The target was a histidine kinase, or possibly one domain of it.

Target sequence: MLDREALVESYRGQLQVVLESKVEEFQMFGYDRVTDDDIWKFLKVKKWKKIDSDVRLYELVNDVLTVTANEYMTYLTVEAYQAPLWSFDEYENK

Starting minibinder sequence: ITVESVRRLVGAVYDLLMAERPSGRETRAVDRVAARAFNRRMELFGIQIRREAARTGQTPAERLAQ

Here is the predicted structure of the unmutated complex.
């Protein structure tokens, strides 16, 4: 099994500046509670599932830069696993 | 978000990516990523100025001049 988690975590320090810029973007749109760790987890789950040792840093930076608050919120809805298109996930037991 | 913060981010991104010593083809990709960072930040800066100008009754140009 490829250890994608260890590979991805090796980049965390280098990507921190970009993650922080994304946190500021989210804050500007009113999403003050979304942290760099939240965005990091989103990237690991959604964009970096198939990452391998061939990945280049500029690709990862690009992936961080392209995350939007709307995309992230859509992801949270889908990850709730309850009829994600129109579910009342705030009413669901988590 | 300020013009200085935009410059700081783009510079940091560029320095970070060039440290990985990209090939000639990869340098073009690095340039595109740096341009994306600049464009996104400038877009956000413009949104911020527009929102602030709307609150004060100024045009975006008048707000930016302050």
């Amino acid at each position: 099994m490829l250890d994608r988690e260890a590979l991805v975590e090796s980049y965390r320090g280098q990507l921190q500046v970009v993650l922080e810029s994304k946190v500021e973007e989210f804050q500007m749109f009113g999403y003050d509670r979304v942290t760099d760790d939240d965005i990091w987890k989103f990237l690991k789950v959604k964009k970096w599932k198939k990452i391998d040792s061939d990945v280049r840093l500029y690709e990862l930076v690009n992936d961080v830069l392209t995350v939007t608050a709307n995309e992230y919120m859509t992801y949270l809805t889908v990850e709730a696993y309850q009829a994600p298109l129109w579910s009342f996930d705030e009413y669901e037991n988590k | 978000i300020t013009v200085e913060s935009v410059r700081r981010l783009v510079g940091a991104v560029y320095d970070l990516l060039m440290a990985e010593r990209p090939s000639g083809r990869e340098t073009r990709a690095v340039d595109r990523v740096a341009a994306r960072a600049f464009n996104r930040r400038m877009e956000l800066f413009g949104i911020q100025i527009r929102r602030e100008a709307a609150r004060t009754g100024q045009t975006p140009a008048e707000r930016l001049a302050q």

All structures and binding outcomes described here were computed predictions, not laboratory measurements.

## Mutant 1: p.Val30Ile

Binder Val30, in helix 2, rested against target Tyr58 and was lengthened to isoleucine. Predicted binding was essentially unchanged, so the starting design remained the current lead. Ile30 met the same tyrosine, suggesting that an extra carbon was tolerated but added little.

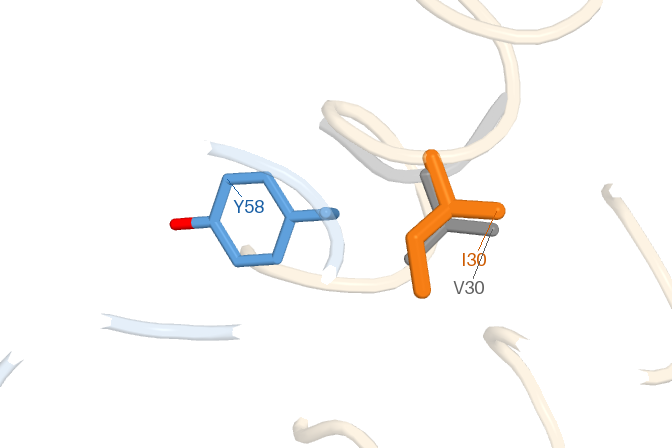
The p.Val30Ile replacement beside target Tyr58, with the old side chain in gray, the new one in orange and target residues in blue. Dashes in these pictures mark polar contacts in a single prediction; the text counts only contacts that most of the models share.

## Mutant 2: p.Leu17Met

Methionine replaced binder Leu17, which reached from helix 1 to target Leu57, Tyr58 and Val61. This was predicted to boost binding greatly, and the mutant became the current lead. Met17 lay against target Tyr58 and Val61, while binder Ile47 gained contact with target Phe29. The flexible, unbranched methionine may have fitted this hydrophobic patch more comfortably than the forked leucine.

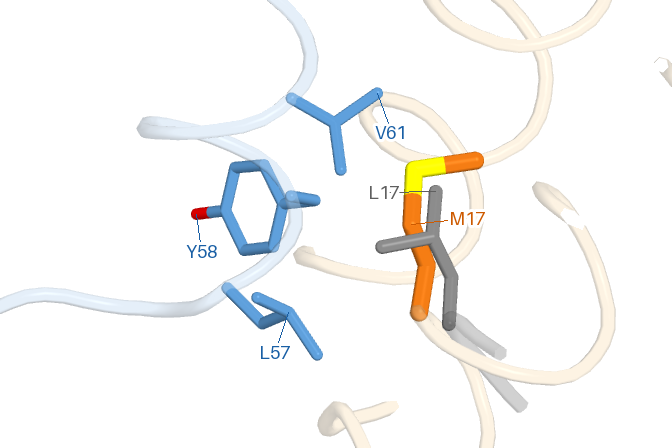
The p.Leu17Met replacement with target Leu57, Tyr58 and Val61.

## Mutant 3: p.Glu20Phe

Binder Glu20, in helix 1, was changed to phenylalanine. The glutamate had hydrogen-bonded to target Tyr11 and to the backbone of target Leu57, against which it also rested, while its own backbone bonded to target Arg56. The mutant came out far behind in the prediction. Phe20 touched target Gln14 and Leu57 but made none of these hydrogen bonds, a loss that nonpolar contact apparently could not repay.

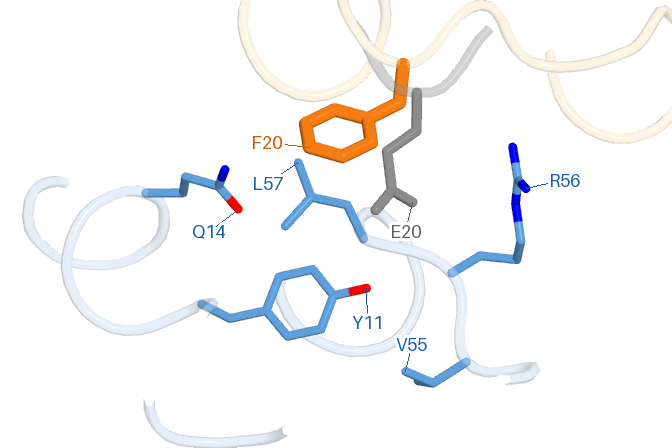
The p.Glu20Phe replacement with target Tyr11, Gln14, Arg56 and Leu57.

## Mutant 4: p.Arg21Asp/p.Val33Phe/p.Ala37Leu

Binder Arg21, in a loop, grazed target Arg56. In helix 2, binder Val33 touched target Val61 and Asn62, and binder Ala37 touched target Leu65. Reversing the loop charge while enlarging both helix residues was predicted to destabilize the complex severely. The binder could not be placed reliably, so contacts offered no explanation and no single replacement could be blamed.

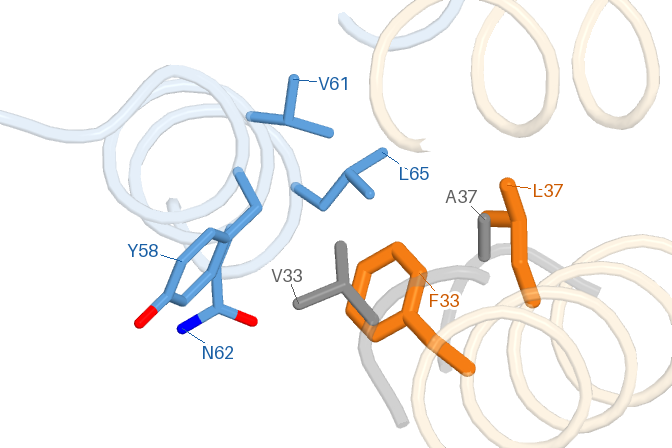
The p.Val33Phe/p.Ala37Leu replacements with target Tyr58, Val61, Asn62 and Leu65.

## Mutant 5: p.Ala37Leu

Here leucine alone replaced binder Ala37, whose methyl group met target Leu65. The mutant came out ahead in the prediction and became the current lead, retaining Met17. Leu37 still touched Leu65 and probably covered it more fully. Other contacts shifted too: binder Leu9 moved from target Ser21 to Val17, and binder Val13 reached target Val18. Mutant 4's setback therefore seemed to stem from its other replacements or from the combination.

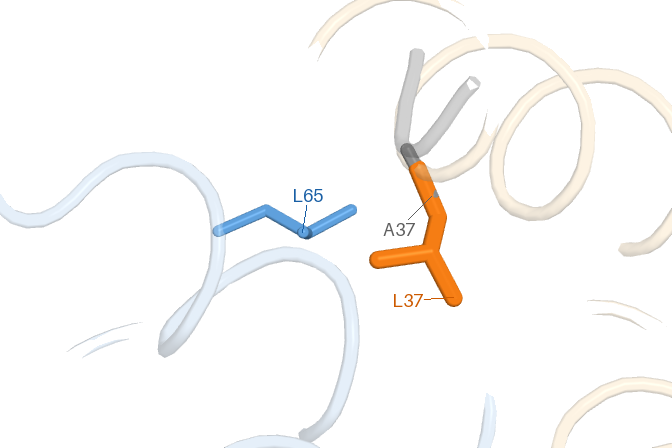
The p.Ala37Leu replacement beside target Leu65.

## Mutant 6: p.Ile1Leu/p.Glu26Asp/p.Arg41Glu

The binder's terminal Ile1 touched target Glu24. In helix 2, binder Glu26 formed a salt bridge with target Arg56 and leaned on target Tyr58, while binder Arg41 hydrogen-bonded to target Ser21 and paired with Glu24. With all three replaced, the mutant was expected to be a weaker binder than the current lead. Leu1 only brushed Glu24, whereas Asp26 kept its salt bridge and added a hydrogen bond to Tyr58. Glu41 still bonded to Ser21 but lost the salt bridge. An acid placed near target Glu24 was a plausible cause, though it was not tested alone.

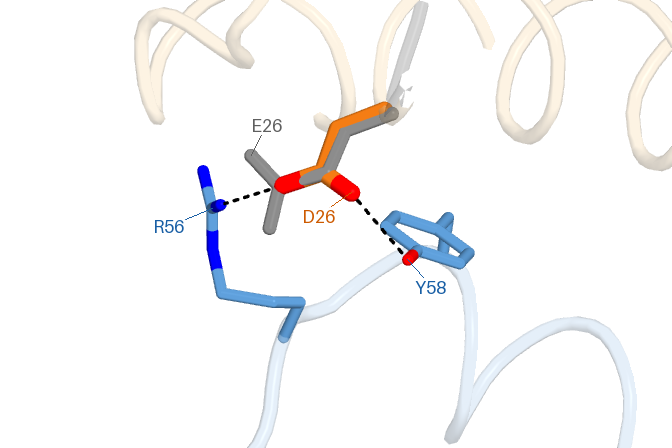
The p.Glu26Asp replacement with target Arg56 and Tyr58.

## Mutant 7: p.Ile1Asn/p.Val30Phe/p.Arg41Gln

Neutral amides replaced binder Ile1, which touched target Glu24, and binder Arg41, which engaged target Ser21 and Glu24. Phenylalanine replaced binder Val30 beside target Tyr58. Together these were predicted to diminish binding sharply. No dependable model of the complex emerged, leaving a lost charge pair and crowding by the ring as conjectures.

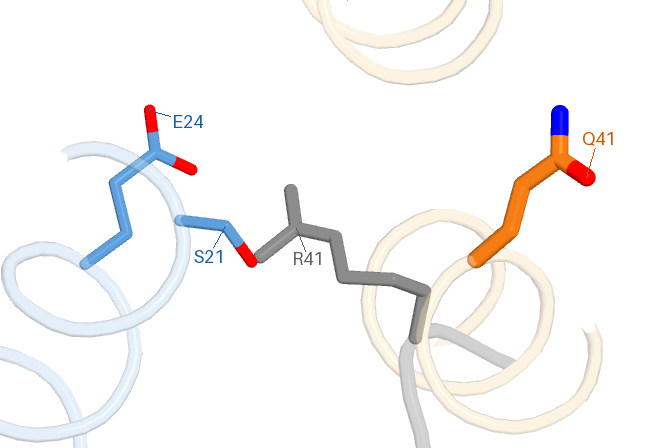
The p.Arg41Gln replacement with target Ser21 and Glu24.

## Mutant 8: p.Leu16Met

Binder Leu16, in helix 1, lay against target Gln14 and was exchanged for methionine. The mutant came out level with the current lead in the prediction and was not adopted. Met16 kept the same contact, so either nonpolar side chain seemed adequate beside this glutamine.

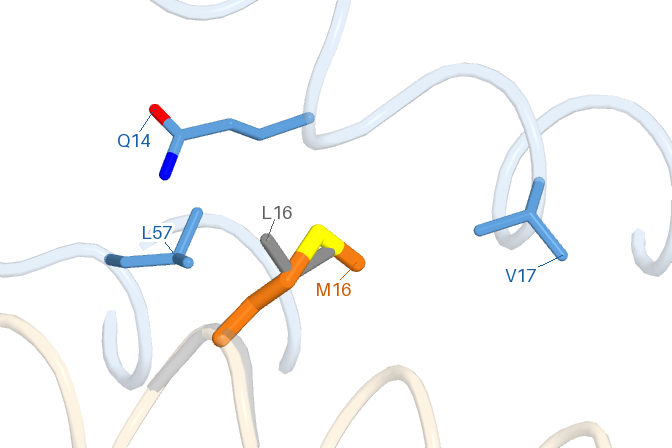
The p.Leu16Met replacement with target Gln14, Val17 and Leu57.

## Mutant 9: p.Ala12Arg

Arginine replaced binder Ala12, a helix 1 residue with no consistent target contact. This was predicted neither to stabilize nor to destabilize the complex appreciably, and the current lead stood. Arg12 merely skimmed target Val17, suggesting a position at the rim, where a long charged side chain could stay in solvent.

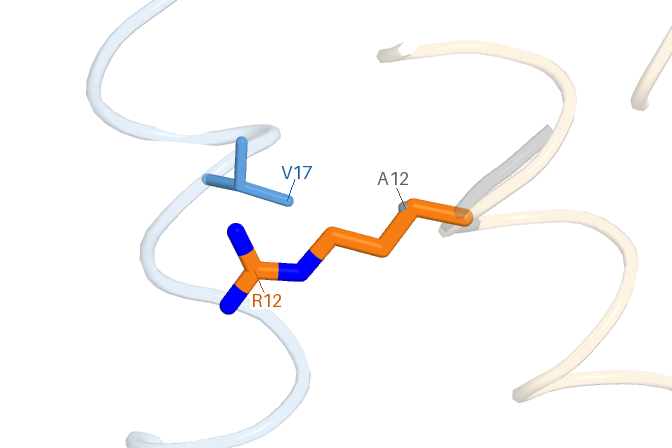
The p.Ala12Arg replacement beside target Val17.

## Mutant 10: p.Glu20Met/p.Glu26Gln/p.Val30Arg

These replacements altered binder Glu20, hydrogen-bonded to target Tyr11, Arg56 and Leu57; binder Glu26, paired with Arg56; and binder Val30, which, like Glu26, touched target Tyr58. In the prediction, the mutant fell far behind the current lead, and its position on the target was uncertain. Removing two acids and adding a base near target Arg56 may have turned attraction into repulsion, but the individual effects could not be separated.

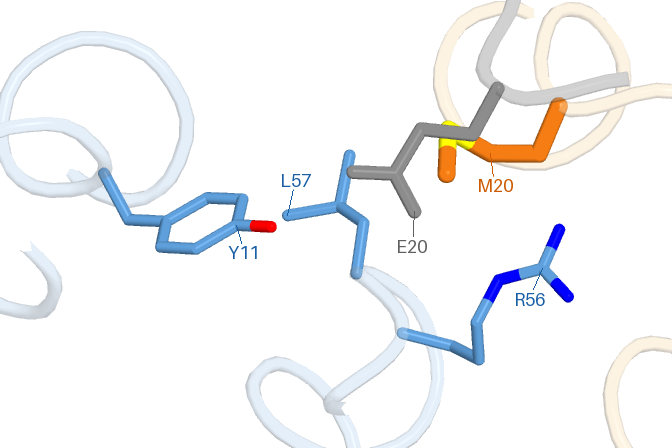
The p.Glu20Met replacement with target Tyr11, Arg56 and Leu57.

## Mutant 11: p.Leu37Val

Binder Leu37, resting on target Leu65, was shortened to valine. The replacement was predicted to diminish binding. Val37 still reached Leu65, but binder Val13 lost touch with target Val18, and binder Met17 with target Leu57, a contact present in the current lead. Since both alanine and valine trailed leucine, its longer reach probably helped seat the two helices.

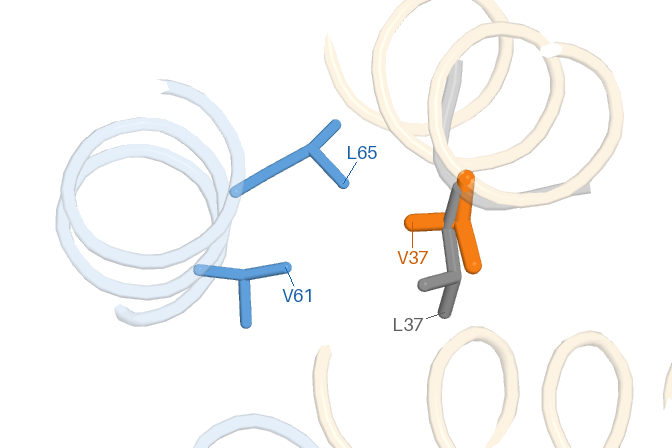
The p.Leu37Val replacement with target Val61 and Leu65.

## Mutant 12: p.Val13Lys/p.Val30Thr/p.Arg51Phe

Binder Val13, in helix 1, nestled against target Val18 and Val61. In helix 2, binder Val30 touched target Tyr58, and binder Arg51 hydrogen-bonded to the backbone of target Met28. A much weaker binder was expected once all three were replaced. The model gave no trustworthy bound arrangement. Burying a lysine between two target valines would be costly, although either accompanying replacement could also have contributed.

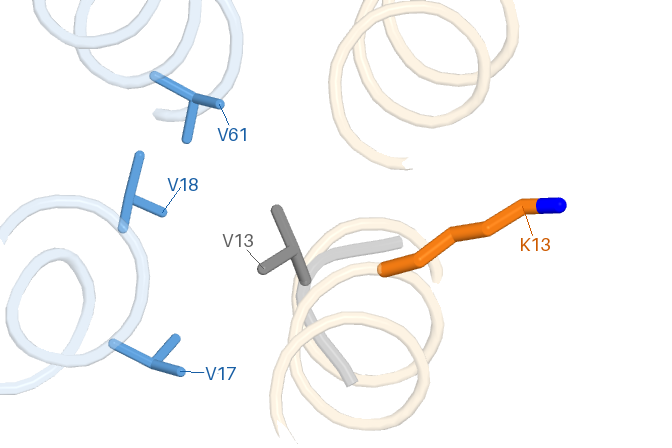
The p.Val13Lys replacement with target Val17, Val18 and Val61.

## Mutant 13: p.Glu20Trp

Tryptophan took the place of binder Glu20, the hydrogen-bonding partner of target Tyr11, Arg56 and Leu57. This was predicted to destabilize the complex greatly. Trp20 touched all three, kept the bond from its backbone to Arg56 and added one to target Gln14. However, the bonds to Tyr11 and the Leu57 backbone disappeared, suggesting that this site favored a carboxylate over a broad ring.

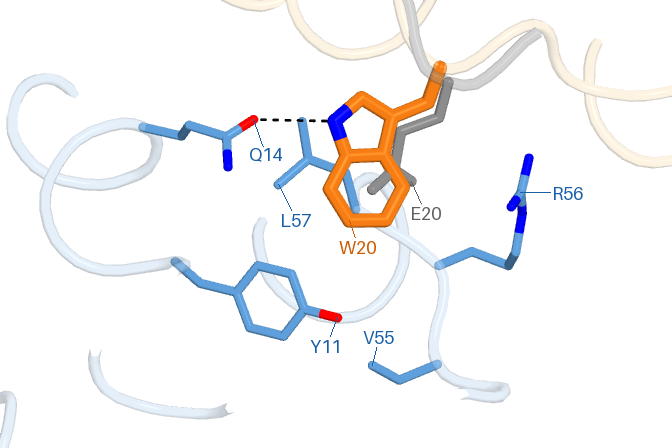
The p.Glu20Trp replacement with target Tyr11, Gln14, Arg56 and Leu57.

## Mutant 14: p.Glu20Tyr

Binder Glu20, with its bonds to target Tyr11, Arg56 and Leu57, was next changed to tyrosine. The mutant came out behind in the prediction, though by less than the tryptophan mutant. Tyr20 hydrogen-bonded to target Gln14 and retained the bond from its backbone to Arg56, but only rested against Tyr11 and Leu57. Its hydroxyl may have suited these polar surroundings better than the other rings did, without replacing the glutamate's bonds.

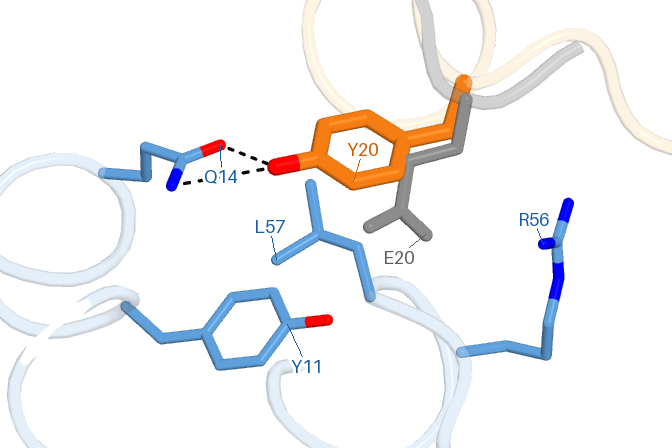
The p.Glu20Tyr replacement with target Tyr11, Gln14, Arg56 and Leu57.

## Mutant 15: p.Met17Ile/p.Glu20Phe/p.Arg41Gln

Binder Met17 lay on target Leu57, Tyr58 and Val61; binder Glu20 bonded to target Tyr11, Arg56 and Leu57; and binder Arg41 engaged target Ser21 and Glu24. Replacing them together was predicted to diminish binding greatly. Ile17 no longer reached Leu57, Phe20 made no hydrogen bonds to the target, and Gln41 bonded to Ser21 without the salt bridge. Phe20 had been very costly alone and might have accounted for much of this result, leaving the other replacements' shares unknown.

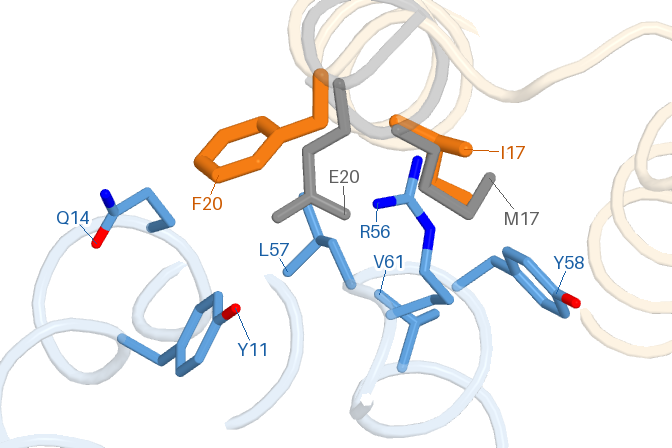
The p.Met17Ile/p.Glu20Phe replacements with target Tyr11, Gln14, Arg56, Leu57, Tyr58 and Val61.

## Mutant 16: p.Ala12Arg/p.Leu16Met/p.Arg63Val

Of the binder residues replaced here, Leu16 touched target Gln14, while Ala12 in helix 1 and Arg63 in helix 3 had no lasting target contact. The combination was predicted to stabilize the complex and became the current lead. Arg12 brushed target Val17, Met16 stayed against Gln14, and Val63 remained outside the interface. These contacts did not explain the gain. The first two replacements had each been neutral alone and the third was never isolated, so either an effect of Val63 within the binder or a joint effect was possible.

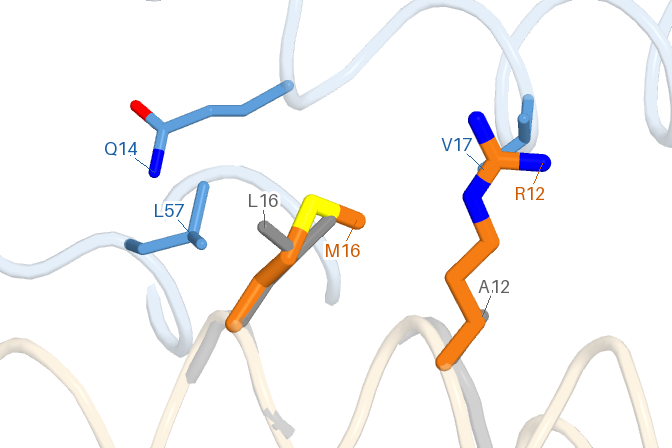
The p.Ala12Arg/p.Leu16Met replacements with target Gln14, Val17 and Leu57.

## What the predictions favored

Mutant 16 was the best design overall and was expected to be a far stronger binder than the start. It carried p.Ala12Arg/p.Leu16Met/p.Leu17Met/p.Ala37Leu/p.Arg63Val, and its interface was modelled with confidence.

Final sequence: ITVESVRRLVGRVYDMMMAERPSGRETRAVDRVAARLFNRRMELFGIQIRREAARTGQTPAEVLAQ

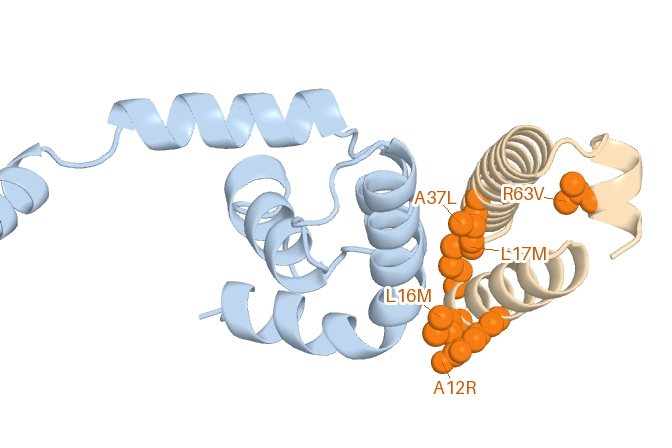
The final complex, with the target in pale blue, the binder in pale orange and side chains that differ from the start as orange spheres.

The predictions favored well-fitted nonpolar side chains over target Leu57, Tyr58, Val61 and Leu65, especially methionine at binder position 17 and leucine at 37. Binder valines at 13, 30 and 33 completed this patch, with isoleucine equally acceptable at 30. Binder Leu44 and Ile47 covered target Met28 and Phe29 but were never varied.

Among polar contacts, the clearest preference was for binder Glu20, hydrogen-bonded to target Tyr11 and the Leu57 backbone. An acid at binder position 26 facing target Arg56, and arginine at 41 facing target Glu24, also appeared suitable, although that evidence came only from combined replacements. Binder positions 12 and 16 tolerated the alternatives tried.

The predictions argued against aromatic rings at binder position 20 and against shortening the leucine at 37. Less certainly, they disfavored charged or bulky residues in place of the binder's interface valines, and the loss of charge pairing with target Arg56 or Glu24.